# Nanobody replacements against a Corynebacterium NADPH-dependent FMN reductase

The target was NADPH-dependent FMN reductase from Corynebacterium, possibly a single domain of it: MSTICGQPQQVQAWSDAVDSCDGYIFVTPEYNHSVPGAFKNAVDSLGAEWVGKPIAYVGYSFSGGIRAVEAWRLIMANFSMKQLRTQLDISLNTDMKDGTFTPADFKAGIVENICAELEEVLS

Starting nanobody, numbered sequentially along the chain: EVQLVESGGGVVQPGGSLRLSCVASRIDYKLKAVAWYRQTPGNQRDWLATIARKGRTGYADSVKGRFTVSRDNAKNTVYLQMNSLRPEDTALYYCRDNFNSYWGQGTLVTVSS

Predicted complex (target, then binder):
Amino acid sequence: MSTICGQPQQVQAWSDAVDSCDGYIFVTPEYNHSVPGAFKNAVDSLGAEWVGKPIAYVGYSFSGGIRAVEAWRLIMANFSMKQLRTQLDISLNTDMKDGTFTPADFKAGIVENICAELEEVLS
Amino acid sequence: EVQLVESGGGVVQPGGSLRLSCVASRIDYKLKAVAWYRQTPGNQRDWLATIARKGRTGYADSVKGRFTVSRDNAKNTVYLQMNSLRPEDTALYYCRDNFNSYWGQGTLVTVSS
Repeated sequence: MSTICGQPQQVQAWSDAVDSCDGYIFVTPEYNHSVPGAFKNAVDSLGAEWVGKPIAYVGYSFSGGIRAVEAWRLIMANFSMKQLRTQLDISLNTDMKDGTFTPADFKAGIVENICAELEEVLS
Repeated sequence: EVQLVESGGGVVQPGGSLRLSCVASRIDYKLKAVAWYRQTPGNQRDWLATIARKGRTGYADSVKGRFTVSRDNAKNTVYLQMNSLRPEDTALYYCRDNFNSYWGQGTLVTVSS
């Protein structure tokens, strides 16, 4: 018996962490026009923990991660999640300056709006 | 079917103050999270401030310290207090209920000497 060895123990820890949350923000890159494989595997390892909870998306890529976010919306619809319309699309071409993420006020506003909308759904 | 209604716009001298109000057109609609925006001709709407239903606020850097968003849920009203106004604050000001994406018609603020 070892709490550090088994995949069931690691899945249980992931399950406990996700189940303890009332809502989610997925911050996701776009790999090959879609979701990252490791991220998808983690989501697929759970089920009831997602059901009916609110979720919002932040995508990032040279094109804002929009295709990955659309794929996530289809995937997470399987769990009847309350998916926020408001999302943040981070463009690596235009939202970075000297390697640092420097969002314009309008994108900072989207972050504030996402947070406020999640609070509304959770209350 | 629900519209937001802004009021309180007008002409004010530089350094002056105005308070804008935002209400819903239907009395049975309780405002959710509300954000304020402004727009000058030929430009996109600029985000200014957001207030959550429970009162948490966030501000654009351009107005932080001069503008304050607040709400009175008993009156179902959101306010934007604008202090130390400058000519560049001249714009059409809108409120938006972000959860349902309802907008207002806008109220004009003109800052000129």

All structures and binding effects below were computed, and only experiments could confirm them.

## p.Gly58Ala

The first mutant added a methyl group at Gly58 in the nanobody's CDR2, which grazed target Glu112. It was predicted to bind far more weakly than the starting design, which remained the baseline. No reliable binding mode emerged, possibly because this spot lacked room for a side chain or needed glycine's backbone freedom.

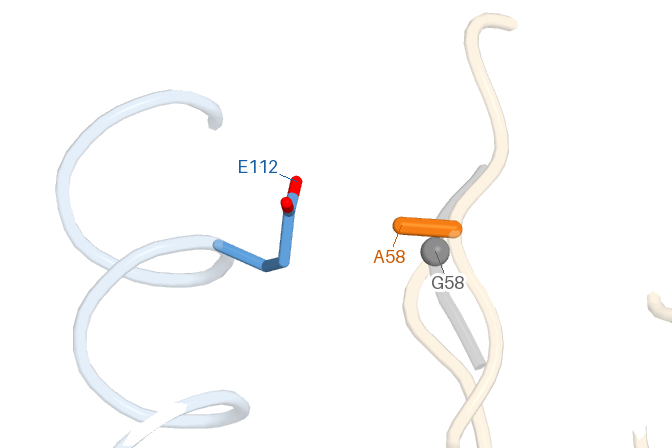
p.Gly58Ala beside target Glu112, with the old residue in gray, the new one in orange and the target in blue. Each close-up shows one of several predicted models, with close polar atoms joined by dashes; the discussion ignores those that don't recur across predictions.

## p.Arg56Ile

Arg56 in CDR2 formed salt bridges with target Glu112 and Glu119 and lay against Cys115 and Glu119. With isoleucine there, the nanobody was predicted to bind much more weakly, so arginine stayed. The mutant could not be placed with confidence, probably because a short, uncharged side chain could not bridge the glutamates.

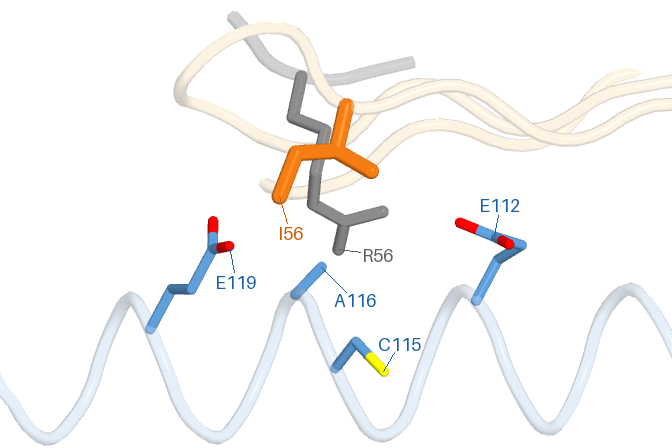
p.Arg56Ile with target Glu112, Cys115, Ala116 and Glu119.

## p.Leu31Ile

Leu31 in CDR1 had no lasting contact with the target. Its isoleucine mutant was predicted to bind more tightly and became the baseline. Ile31 made no steady contact either, but binder Thr50 now rested against target Glu112, and binder Phe99 against target Glu117. Any benefit was presumably indirect.

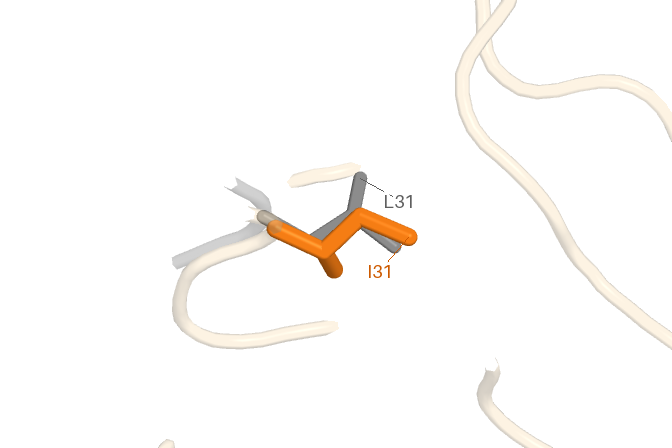
p.Leu31Ile, with no target residue near enough to draw.

## p.Ala35Tyr

This replacement put a large aromatic ring at binder Ala35, which only brushed target Asn113. The mutant was expected to bind far more weakly and was dropped. It gave no dependable complex, which suggested that tyrosine crowded the interface or the nanobody's own fold.

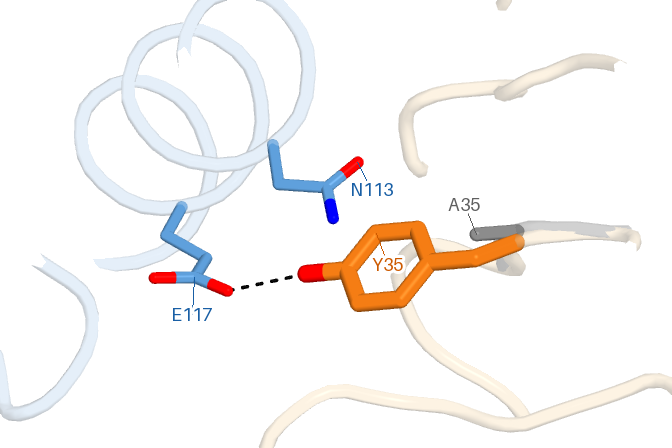
p.Ala35Tyr with target Asn113 and Glu117.

## p.Arg53Lys

Arg53 in CDR2 lay against target Glu120, formed a salt bridge with it and hydrogen-bonded to target Ser123. Lysine preserved the charge, yet the mutant was predicted to bind much more weakly, and the baseline stood. No convincing pose was available to explain why, but positive charge alone did not appear to decide the result here.

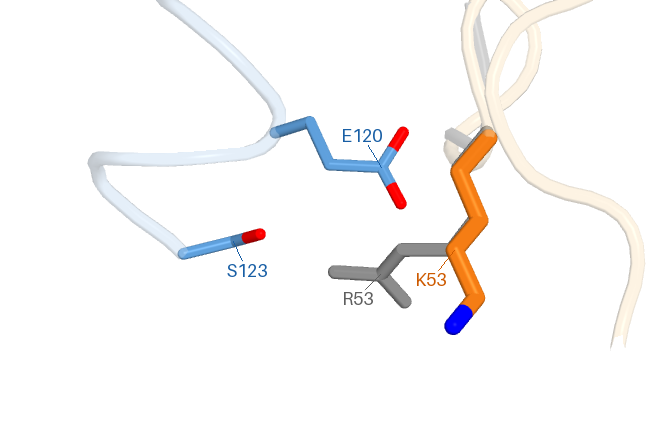
p.Arg53Lys with target Glu120 and Ser123.

## p.Phe99Tyr

A hydroxyl was added to Phe99 in CDR3, whose ring sat against target Glu117, Glu120 and Val121. This mutant was predicted to bind more weakly and was set aside. Tyr99 still met both glutamates but lost Val121, perhaps because a polar ring tip suited that nonpolar side chain poorly.

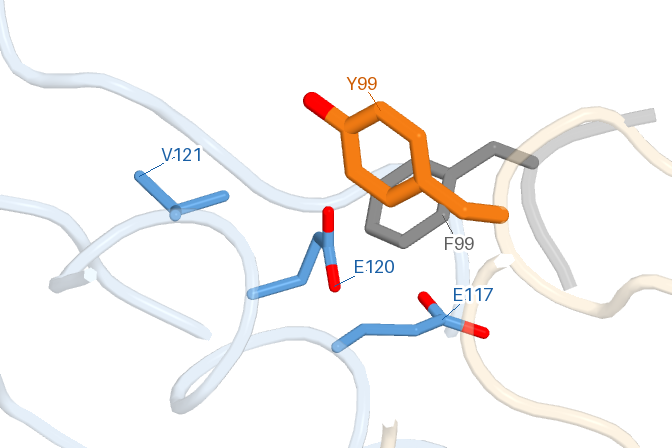
p.Phe99Tyr with target Glu117, Glu120 and Val121.

## p.Asn98Thr

Asn98 in CDR3 touched target Asn113 and Glu117 and hydrogen-bonded to both. Threonine gave a nanobody predicted to bind more tightly, and it joined Ile31 in the baseline.

Thr98 stayed against both residues but hydrogen-bonded only to Glu117. Elsewhere, binder Asp61 lost its backbone hydrogen bond to target Asp105. The fit of a compact, branched side chain may have mattered more than the bonds given up.

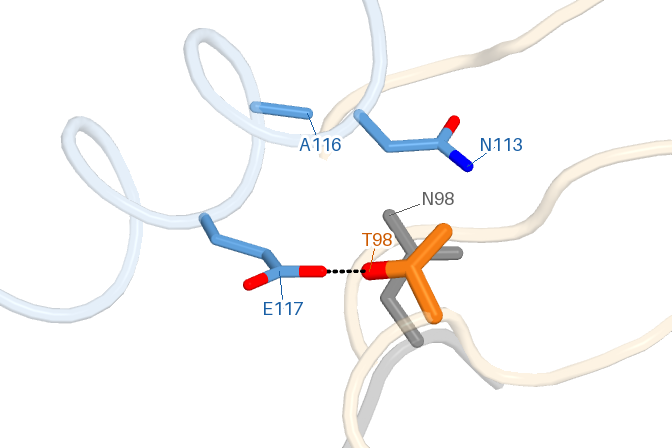
p.Asn98Thr with target Asn113, Ala116 and Glu117.

## p.Ser101Pro

Proline replaced Ser101 in CDR3, which scarcely reached target Arg85. The mutant was predicted to bind more tightly and was carried forward. Pro101 leaned on Arg85, and binder Thr98 gained a backbone hydrogen bond to target Thr86. The ring probably supplied contact surface while steadying CDR3 beside this target loop.

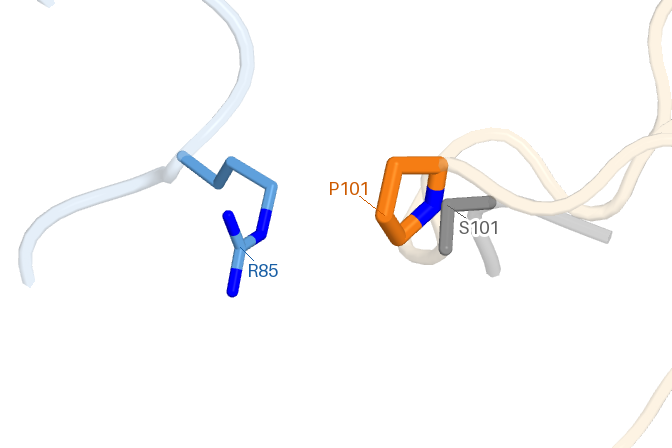
p.Ser101Pro with target Arg85.

## p.Ala52Gly

Ala52 in CDR2 rested on target Ala116. Without its methyl group, the nanobody was expected to bind more weakly, so alanine was retained. Gly52 hardly reached Ala116, and the hydrogen bonds from binder Arg53 to target Ser123 and from binder Thr98 to target Thr86 disappeared. The methyl likely filled a small gap and helped seat the nanobody on the helix.

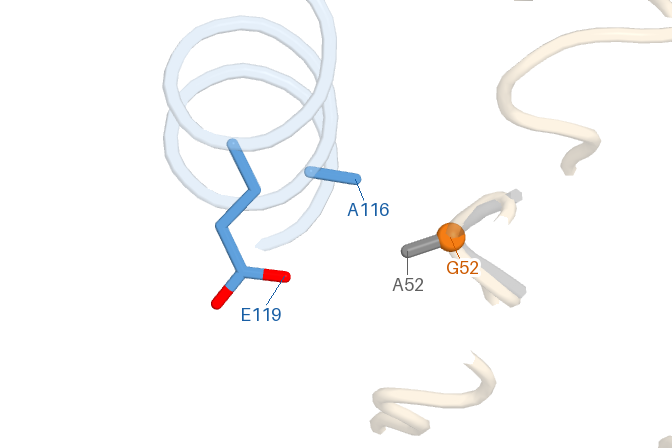
p.Ala52Gly with target Ala116 and Glu119.

## p.Phe99Leu

Binder Phe99, in contact with target Glu117, Glu120 and Val121, was next exchanged for leucine. The resulting mutant was predicted to bind more weakly and was not kept.

Like tyrosine, leucine held the glutamates but missed Val121, suggesting that shape and reach mattered as well as hydrophobicity. Binder Arg56 no longer packed against target Glu119, and binder Thr98 lost its bond to target Thr86. Binder Asp61 regained its backbone bond to target Asp105, with their negative charges close together.

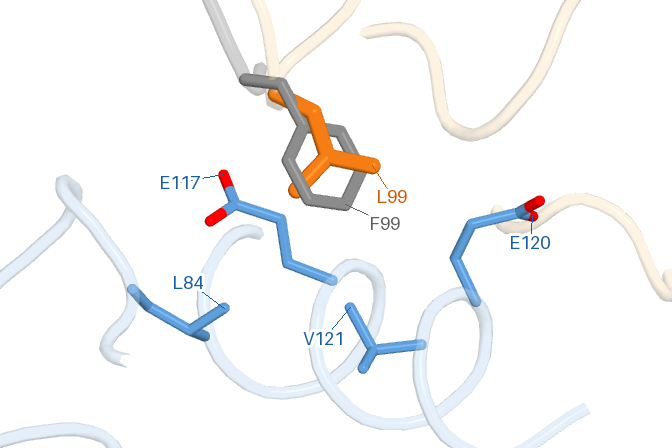
p.Phe99Leu with target Leu84, Glu117, Glu120 and Val121.

## p.Ile31Leu

This replacement returned binder Ile31, which had no persistent target contact, to the original leucine. Predicted binding was essentially unchanged, and the baseline kept Ile31. Leucine also formed no lasting contact. Isoleucine's earlier advantage was therefore not evident once Thr98 and Pro101 were present, a difference the contacts did not explain.

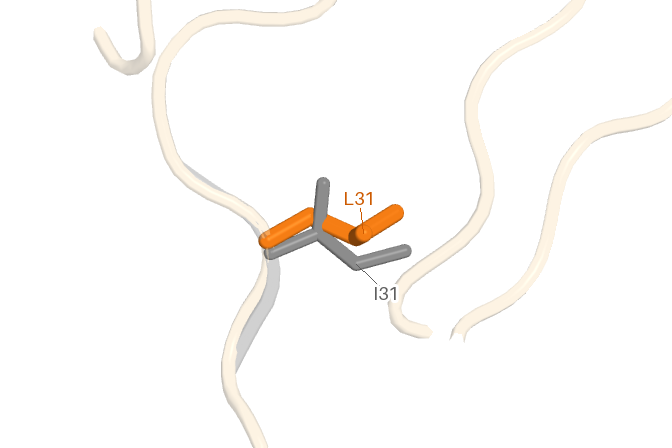
p.Ile31Leu, with no target residue within drawing range.

## p.Ala52Met

Methionine's long side chain was tried at binder Ala52, opposite target Ala116. The prediction was that this mutant would bind far more weakly, and it was discarded. No credible bound arrangement was found. Taken with the glycine result, this pointed to a space that fitted a methyl group but not a long chain.

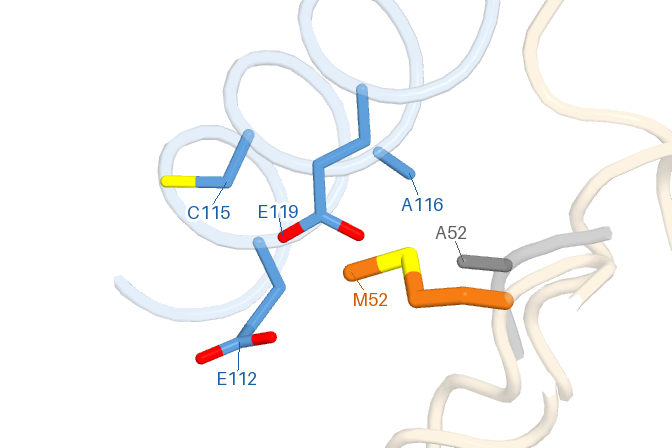
p.Ala52Met with target Glu112, Cys115, Ala116 and Glu119.

## p.Arg56Asn

Asparagine replaced binder Arg56, the salt-bridge partner of target Glu112 and Glu119 and a neighbor of Cys115. The mutant was predicted to bind much more weakly, leaving the baseline as it was. Its position on the target was uncertain. Since neither a polar nor a nonpolar neutral residue substituted, arginine's charge and length were the likely requirements.

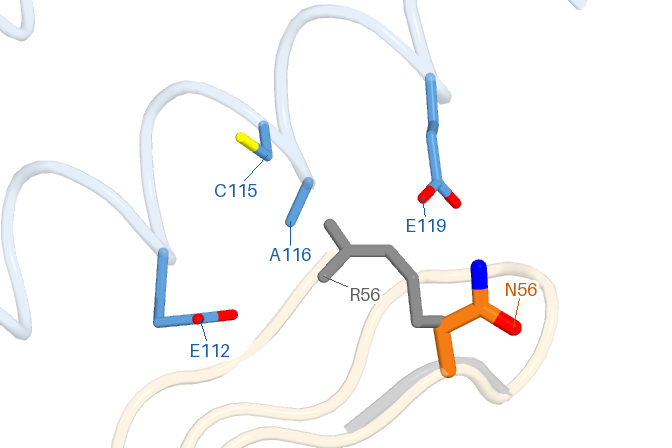
p.Arg56Asn laid onto the earlier design's pose, with target Glu112, Cys115, Ala116 and Glu119.

## p.Thr98Ser

Binder Thr98 lay against target Asn113 and Glu117, hydrogen-bonded to Glu117 and made a backbone bond to Thr86. Serine removed just a methyl group, but the mutant was expected to bind far more weakly, and threonine stayed.

Ser98 kept only the packing against Glu117. Binder Asp61 again made a backbone bond to target Asp105, bringing like charges close. Threonine's branch probably both filled space and oriented the hydroxyl.

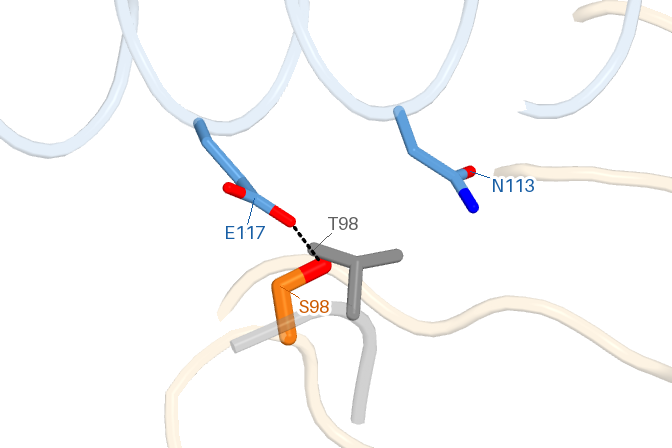
p.Thr98Ser with target Asn113 and Glu117.

## p.Phe99Pro

Proline took the place of binder Phe99, which spanned target Glu117, Glu120 and Val121. This nanobody was predicted to bind much more weakly and was rejected.

The pose moved, putting Pro99 against target Leu46, Gly47 and Phe79. Binder Ala33 left target Ala116, and binder Thr98 lost its bond to target Thr86. Removing the aromatic ring while constraining the backbone likely undid the original CDR3 fit.

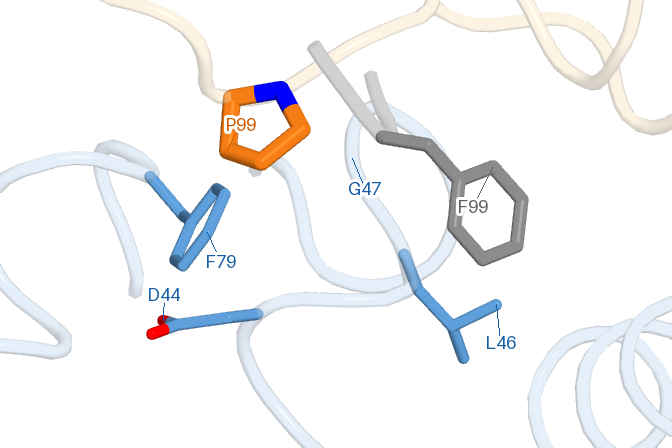
p.Phe99Pro with the old binder laid onto the new pose, showing target Asp44, Leu46, Gly47 and Phe79.

## p.Arg53Gly

This replacement removed the side chain of binder Arg53, which paired with target Glu120 and hydrogen-bonded to Ser123. The mutant was predicted to bind about as tightly as the baseline, which retained arginine. Gly53 only skimmed Glu120, so the salt bridge apparently added little net benefit. Its loss alone was thus unlikely to explain the lysine result, although that came from an earlier baseline.

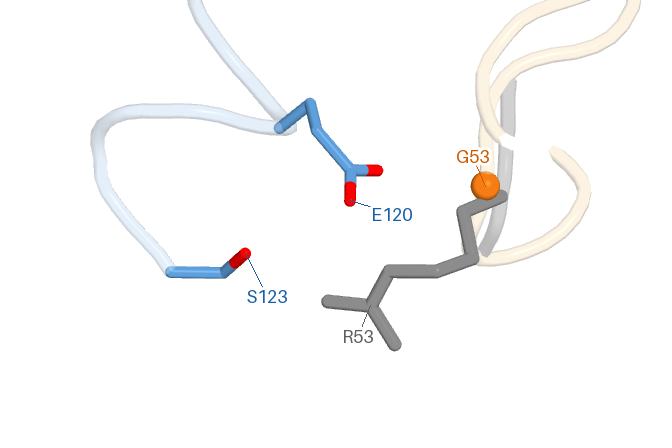
p.Arg53Gly with target Glu120 and Ser123.

## Final design: p.Leu31Ile, p.Asn98Thr and p.Ser101Pro

The best design carried these three replacements and was predicted to bind far more tightly than the starting nanobody. Its interface was modelled with moderate confidence.

Final sequence: EVQLVESGGGVVQPGGSLRLSCVASRIDYKIKAVAWYRQTPGNQRDWLATIARKGRTGYADSVKGRFTVSRDNAKNTVYLQMNSLRPEDTALYYCRDTFNPYWGQGTLVTVSS

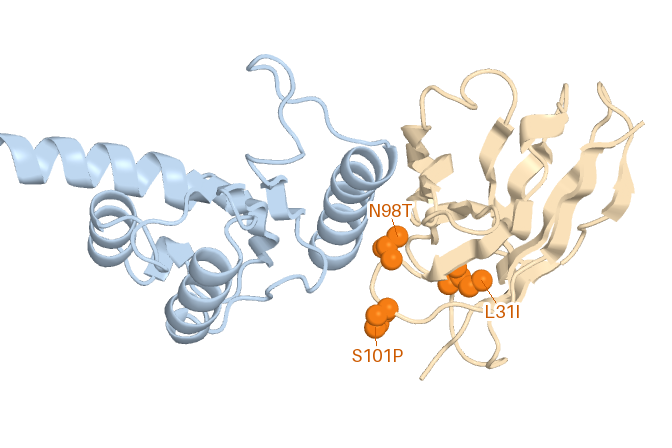
The whole final complex, with the target in pale blue, the binder in pale orange and the side chains that differ from the start as orange spheres.

The predictions favored a nanobody fitted closely to the target's acidic helical face from Glu112 to Val121. In CDR2, that meant long, positive Arg56 between target Glu112 and Glu119, and small Ala52 against target Ala116. In CDR3, it meant branched, hydroxyl-bearing Thr98 at target Asn113 and Glu117, aromatic Phe99 reaching target Val121, and rigid Pro101 against target Arg85. Binder Lys32, Ala33, Tyr37, Trp47 and Thr50 also made contacts but were never varied.

The computed results argued against adding bulk at binder positions 35, 52 and 58, putting shorter neutral residues at 56, trimming the methyl from Ala52 or Thr98, and swapping Phe99 for tyrosine, leucine or proline. Position 53 tolerated glycine but not lysine, and position 31 accepted either leucine or isoleucine in the final design.